# Fitting a helical minibinder to the strands of a DUF1830 domain

A binder that lies across β-strands has to cover exposed hydrophobic side chains while accommodating the charged and polar groups around them. That was the problem posed by this site on a DUF1830 domain-containing protein from Cyanophyceae. All structures and binding effects described here were inferred by computation, and none was observed experimentally.

Target sequence: MMQTSSPTLAAQPAKTELFYYRNVTSQIQIVRVDQSISKRFEKVIFPGEQILFYSTLESSFDVYTPTSTGLTLAVRVPCAQLRVLVNA

Starting binder, 81 residues: ESYYKMSLADMRREFKIIVDVVKRDPSLSDDELGLEVIELAEKLKEFMKKNGGDVTLGQIYDVLKEDFPDVWKLVNKQLNQ

Predicted complex (target, then binder):
Amino acid sequence: MMQTSSPTLAAQPAKTELFYYRNVTSQIQIVRVDQSISKRFEKVIFPGEQILFYSTLESSFDVYTPTSTGLTLAVRVPCAQLRVLVNA
Amino acid sequence: ESYYKMSLADMRREFKIIVDVVKRDPSLSDDELGLEVIELAEKLKEFMKKNGGDVTLGQIYDVLKEDFPDVWKLVNKQLNQ
């Protein structure tokens, strides 16, 4: 006889966590975080530089390198792999 | 791989790519874009120094004057403050 569910927001906000990336290569990189709800995040990361950023576990972290033909995608990883604990 | 050495032509090509990325960021105001490009030019100069190049900021800014005159105006505004 019980049964009722409260209406909730149409979508639950994705859990936001802090992530870390360091460019350990000798090449200049352009990184893009594809956040499913809002605009993309793009940064230029020089060798040895690091960034801290907020995103979701489901977001994709894409690393591009400049080549003779423009930007070439070098690697795409889930942000989940970039949690600070990955450096233990 | 092997030792990487960035030529002046490589610098010009990579800086054009970098500027193209940054100028398309809709969250940057004109002043912010000018400051960001100045910072990127300084980083690129240091990167070239580490990679066997010795370029001046003037040579880097020549890329803007030639290929991105709209961005050059914003950079030049910030440099003259």

In the starting model, the binder's first helix laid Arg13, Glu14, Ile17, Ile18 and Val21 across the target, from the loop around Ser68 to the strand carrying Val44. Its second helix brought Leu40, Lys43, Leu44 and Phe47 to the area around the target's Phe46. Each mutant was made from the current lead, initially this design, and compared with it. All mutations refer to the binder.

## The two helices and the Phe46 patch

The mutant carrying E14F and K43N ranked far lower than the starting design. The binder's Lys43 had lain against target Phe46 and formed a salt bridge with Glu49. Asparagine kept the Phe46 contact but offered Glu49 only a neutral hydrogen bond, and the binder's Glu39 now sat near that like charge. Phe14 added target Thr67 to the existing Pro66 contact, but binder Ile17 and Ile18 lost some packing. Either mutation could have been responsible.

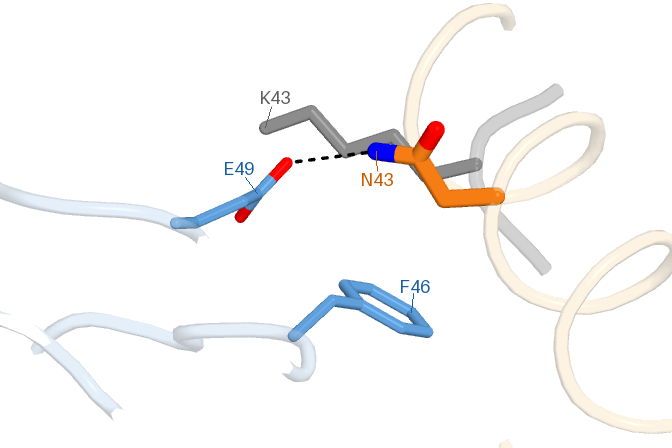
K43N beside target Phe46 and Glu49, with the old side chain in gray, the new one in orange and target residues in blue. In every panel, a dashed line is a polar contact in that particular model; only those that persist from model to model count as bonds in the text.

E1G with E46K left computed binding about the same. Neither position touched the target steadily before or after, which probably explains why even a charge reversal was tolerated. The binder's Arg13 gained a hydrogen bond to the backbone of target Thr67, without evident benefit.

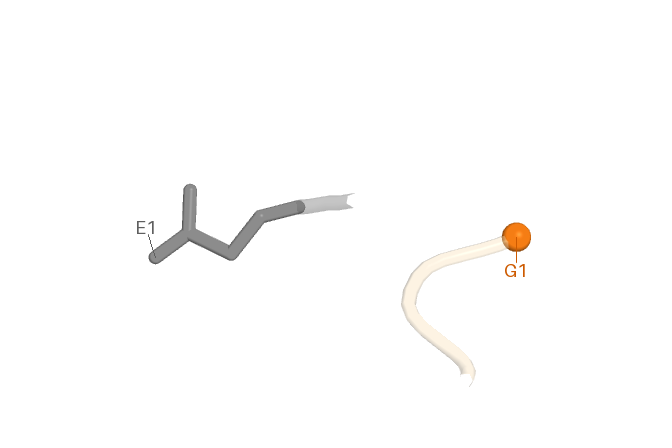
E1G, with the old binder laid onto the new pose and no target residue close enough to draw.

Computed binding fell steeply with I17Y and K43Y, and the mutant could not be placed reliably on the target. The binder's Ile17 had fitted against target Pro66, Gly70 and Leu71, where a long phenolic side chain might not find room. Tyrosine at 43 also removed the charge that had paired with target Glu49.

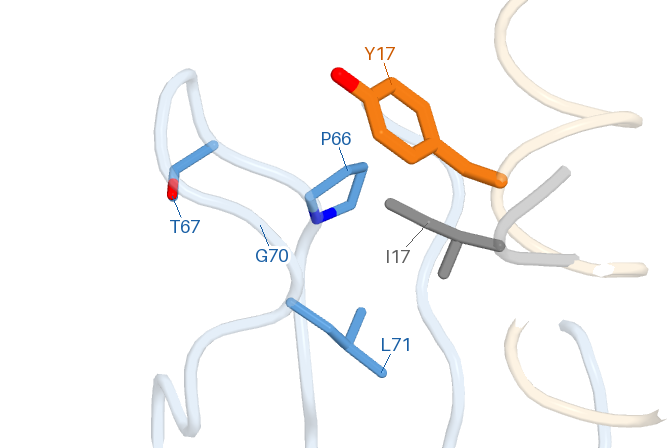
I17Y with target Pro66, Thr67, Gly70 and Leu71.

R13Y and L44R together scored far below the current lead, again with no dependable model of the complex. The binder's Arg13 had rested on target Ser68, and its Leu44 on Phe46. Putting a charge in place of that hydrophobic contact seemed the likelier problem, although the tyrosine was not tested alone.

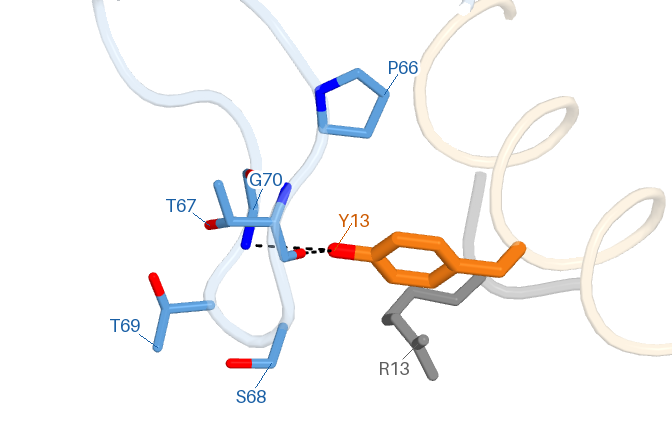
R13Y beside the target segment from Pro66 to Gly70.

Pairing L40A with L44I made little difference to the ranking. The binder's Leu40 had touched target Val44, whereas alanine only grazed Phe46. Ile44 preserved the contact with that ring, binder Ile18 also reached it, and binder Asp25 paired with target Lys43. A large side chain at 40 appeared dispensable in this setting.

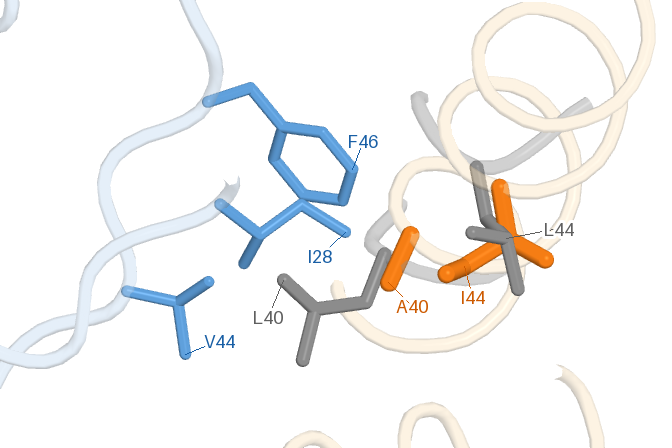
L44I and L40A with target Ile28, Val44 and Phe46.

With E14L and L44P, computed binding went down sharply and the pose became uncertain. The binder's Glu14 had lain on target Pro66, a surface that leucine might plausibly suit. Proline, however, lacks the backbone NH that a helix needs, so it may have distorted the second helix where Leu44 had met target Phe46.

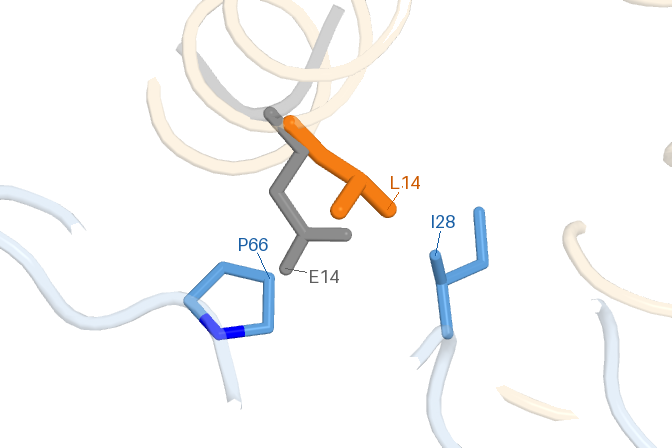
E14L with target Ile28 and Pro66.

I18V plus L40W ranked much lower and yielded no trustworthy pose. Both original residues had leaned on target Val44, and binder Ile18 also on Ile28. Valine shortened one side chain while tryptophan greatly enlarged the other, so lost packing and crowding were both possible causes.

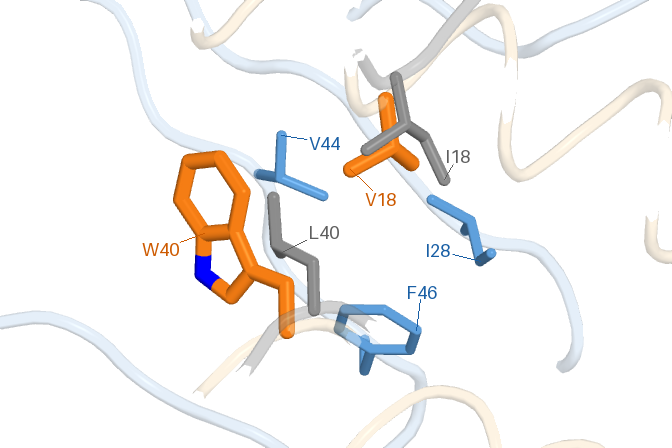
I18V and L40W with target Ile28, Val44 and Phe46.

## The loops and polar rim

The combination of R13I and S27A ranked level with the current lead. Isoleucine rested on target Ser68 as arginine had, and position 27, in a binder loop, remained clear of the target. That contact apparently did not require a positive charge.

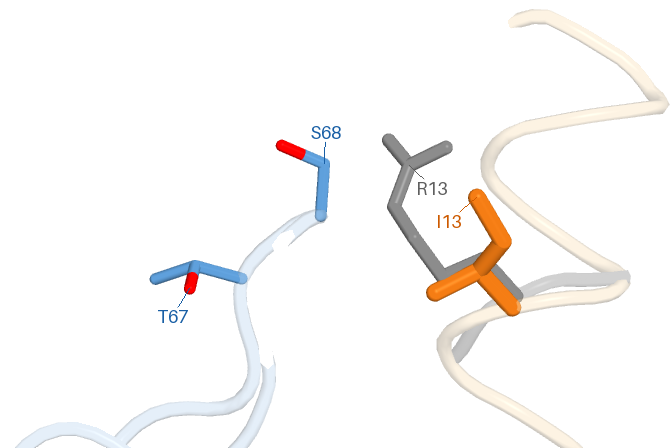
R13I beside target Thr67 and Ser68.

Nor did computed binding move appreciably with R13A and S27D. Alanine gave up the contact with target Ser68, and Asp27 found no partner. Elsewhere the binder's Leu44 slipped off target Phe46, while its Asp25 formed a salt bridge with target Lys43. The side chain at 13 seemed to contribute little.

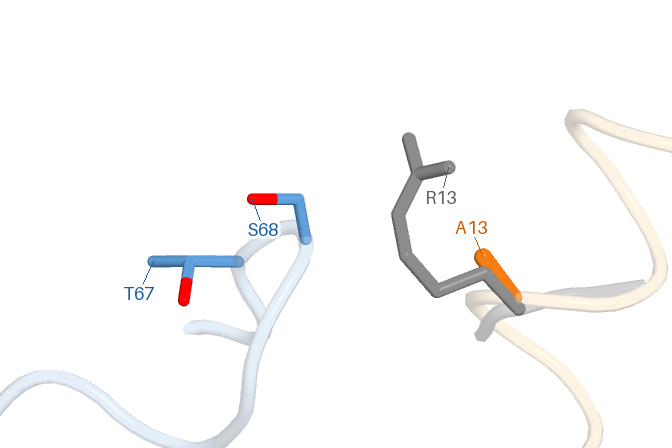
R13A beside target Thr67 and Ser68.

R13T with S27E likewise scored about even. Threonine kept the contact with target Ser68, the longer Glu27 reached target Lys39 to form a salt bridge, and binder Asp25 again paired with target Lys43. Such peripheral ion pairs may gain little because water already solvates both partners well. None of these loop mutants was carried forward.

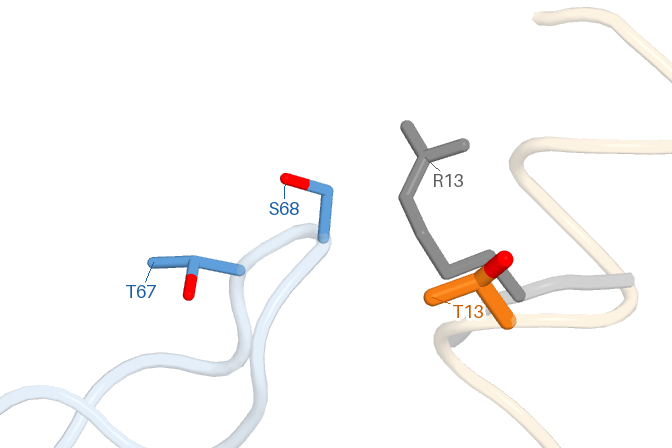
R13T beside target Thr67 and Ser68.

Computed binding went up with D10R and D20R, and this mutant became the current lead. Neither aspartate had made steady contact with the target. Arg10 reached far enough to hydrogen-bond to target Gln27, while Arg20 remained unengaged and binder Ile18 lost its contact with target Ile28. The new bond was a plausible source of the gain, but the pair also made the first helix considerably more positive, and the two effects were not separated.

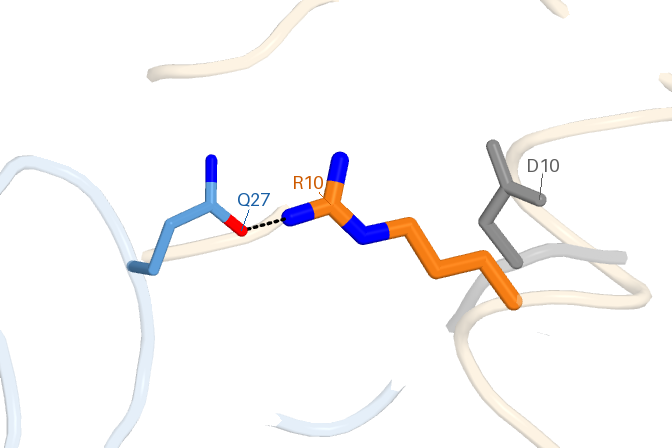
D10R with target Gln27.

## The Pro47 corner and the central strands

On that background, R24A with F47L ranked far lower. In the current lead, the binder's Arg24 formed a salt bridge with target Glu42 while lying near the like charge of Arg32, and alanine reached neither. Leu47 touched the same target residues as Phe47 had, namely Ile28, Phe46 and Pro47. The contacts therefore pointed to the lost salt bridge, though they could hide a poorer fit by the smaller, nonaromatic leucine.

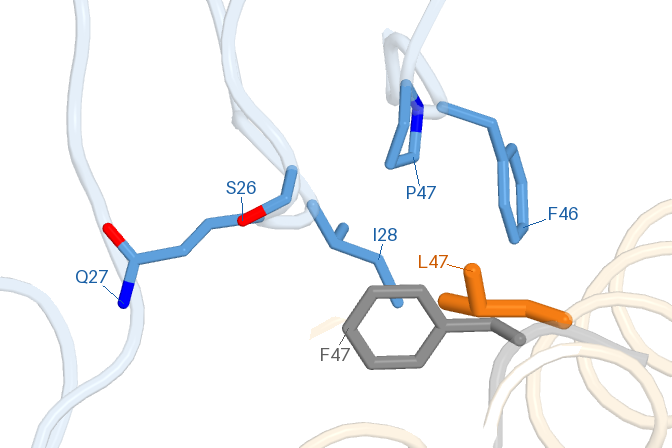
F47L with target Ser26, Gln27, Ile28, Phe46 and Pro47.

Combining R24Y with F47L also sent computed binding far down, this time without a reliable pose. Tyrosine could not replace the ion pair with target Glu42, and leucine again removed the ring beside target Phe46 and Pro47. Because both mutants changed both positions, the cause remained open.

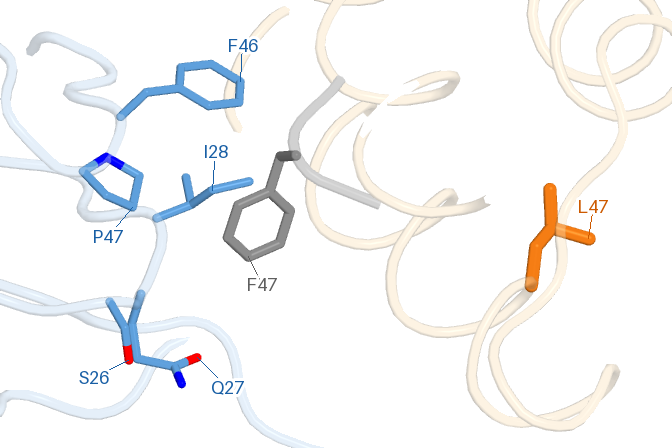
F47L laid onto the earlier design's pose, with target Ser26, Gln27, Ile28, Phe46 and Pro47.

R13L and F47W produced no clear change in rank. Tryptophan retained the contacts with target Ile28, Phe46 and Pro47, and added a hydrogen bond to the backbone of Ser26. Leu13 stayed on target Ser68 but lost the hydrogen bond that arginine made to the Thr67 backbone in this lead. The corner evidently had room for a larger aromatic ring.

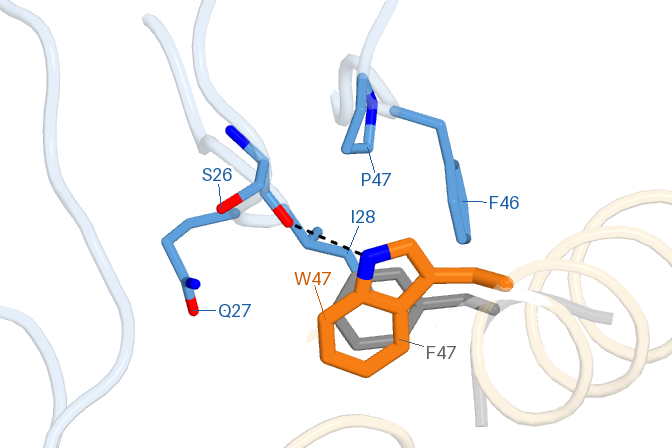
F47W with target Ser26, Gln27, Ile28, Phe46 and Pro47.

The mutant with I18M and V21A scored below the current lead. Flexible Met18 extended its contacts from target Val44 to Ile28 and Phe46. Alanine, meanwhile, kept only target Glu42 and lost the packing that Val21 had made on Ile30 and Val44. The wider reach at 18 apparently did not make up for that loss.

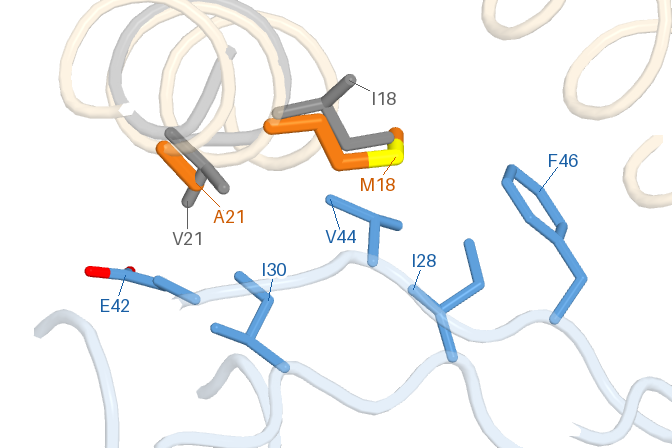
I18M and V21A with target Ile28, Ile30, Glu42, Val44 and Phe46.

When V21A was paired with D25N, computed binding dropped a long way. Ala21 only brushed target Ile30, Glu42 and Leu71. The binder's Asp25 had been in marginal contact with target Lys43, and neutral asparagine drifted toward Arg40. Two lower-ranking mutants now shared V21A, suggesting that valine's branched side chain mattered, although the lost charge may have contributed here.

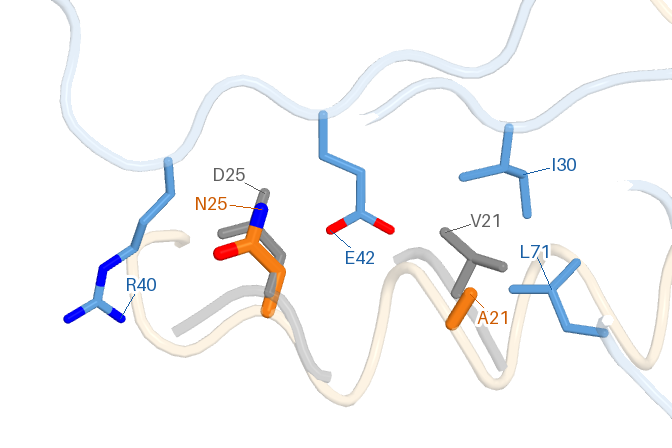
V21A and D25N, with the old binder laid onto the new pose, beside target Ile30, Arg40, Glu42 and Leu71.

E14D with I17K ranked well below the current lead, by a wide margin, and no convincing complex emerged. The binder's Ile17 had sat among target Ile30, Pro66, Gly70 and Leu71, largely nonpolar surroundings in which a lysine charge would be costly to bury. Aspartate also shortened the side chain that had rested on target Pro66.

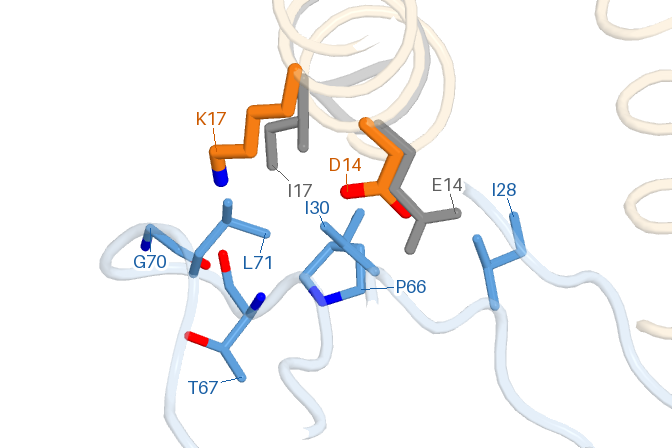
I17K and E14D with target Ile28, Ile30, Pro66, Thr67, Gly70 and Leu71.

For I18L with R24E, computed binding held roughly steady. Leu18 added target Ile28 and Ile30 to the Val44 contact, while Glu24 replaced the salt bridge to target Glu42 with a like-charge approach. Better packing may have offset that penalty, or Arg24 may have been worth little so near target Arg32. The second reading would make F47L the stronger suspect in the earlier losses.

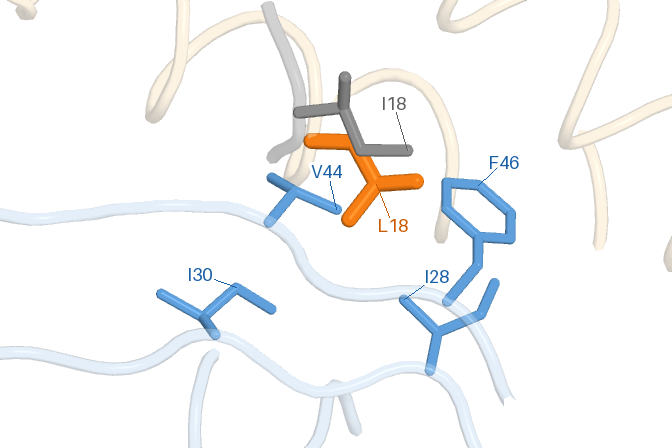
I18L with target Ile28, Ile30, Val44 and Phe46.

P26D together with L40H ranked higher and became the current lead. Histidine lay on target Val44, whereas Leu40 in the preceding lead had touched Phe46, and binder Val21 gained a contact with target Lys43. Position 26 made no steady target contact as either proline or aspartate. Histidine may have suited this edge of the patch, or removing proline may have relaxed the binder's loop, but the contacts did not settle it.

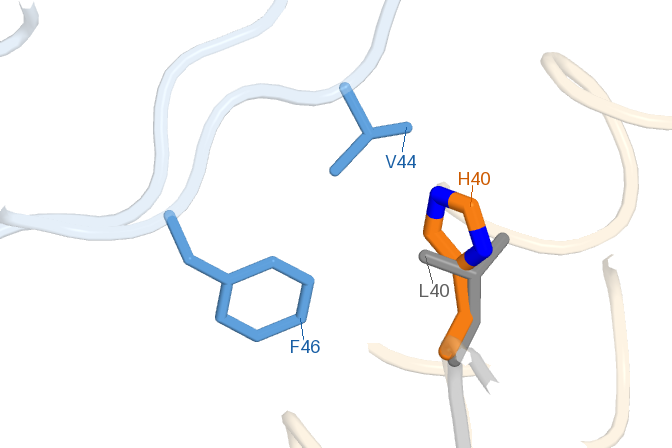
L40H with target Val44 and Phe46.

## The assembled interface

The best design overall carried D10R, D20R, P26D and L40H. It ranked far higher than the starting binder, and its interface was predicted with confidence.

Final sequence: ESYYKMSLARMRREFKIIVRVVKRDDSLSDDELGLEVIEHAEKLKEFMKKNGGDVTLGQIYDVLKEDFPDVWKLVNKQLNQ

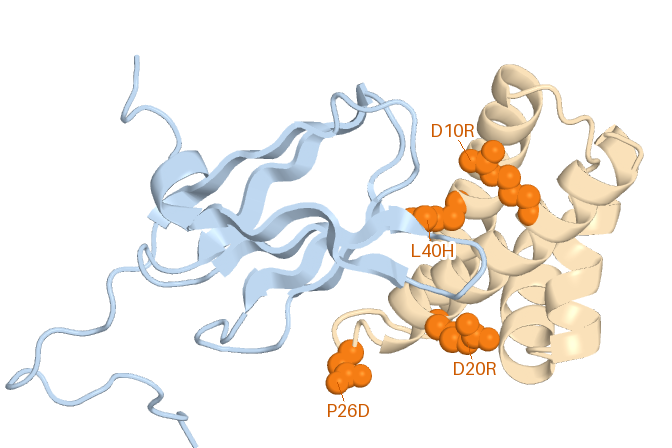
The final complex, with the target in pale blue, the binder in pale orange and the side chains that differ from the start as orange spheres.

The predictions favored preserving a hydrophobic center, with the binder's Ile17 on target Ile30 and Leu71, an aliphatic residue at 18 on Val44, and Val21 across Ile30 and Val44. On the second helix, they favored leucine or isoleucine at 44 against target Phe46, and an aromatic ring at 47 against Ile28, Phe46 and Pro47. Around that center, the best model placed binder Arg10 at target Gln27, Glu14 on Pro66, His40 on Val44 and Lys43 at Glu49. Binder positions 13 and 27 accepted varied side chains, and an extra peripheral salt bridge did not by itself promise better computed binding.

The changes to avoid, each inferred from paired mutations, were charge or aromatic bulk at binder position 17, alanine at 21, tryptophan at 40, loss of the lysine at 43, arginine or proline at 44, and leucine in place of the ring at 47.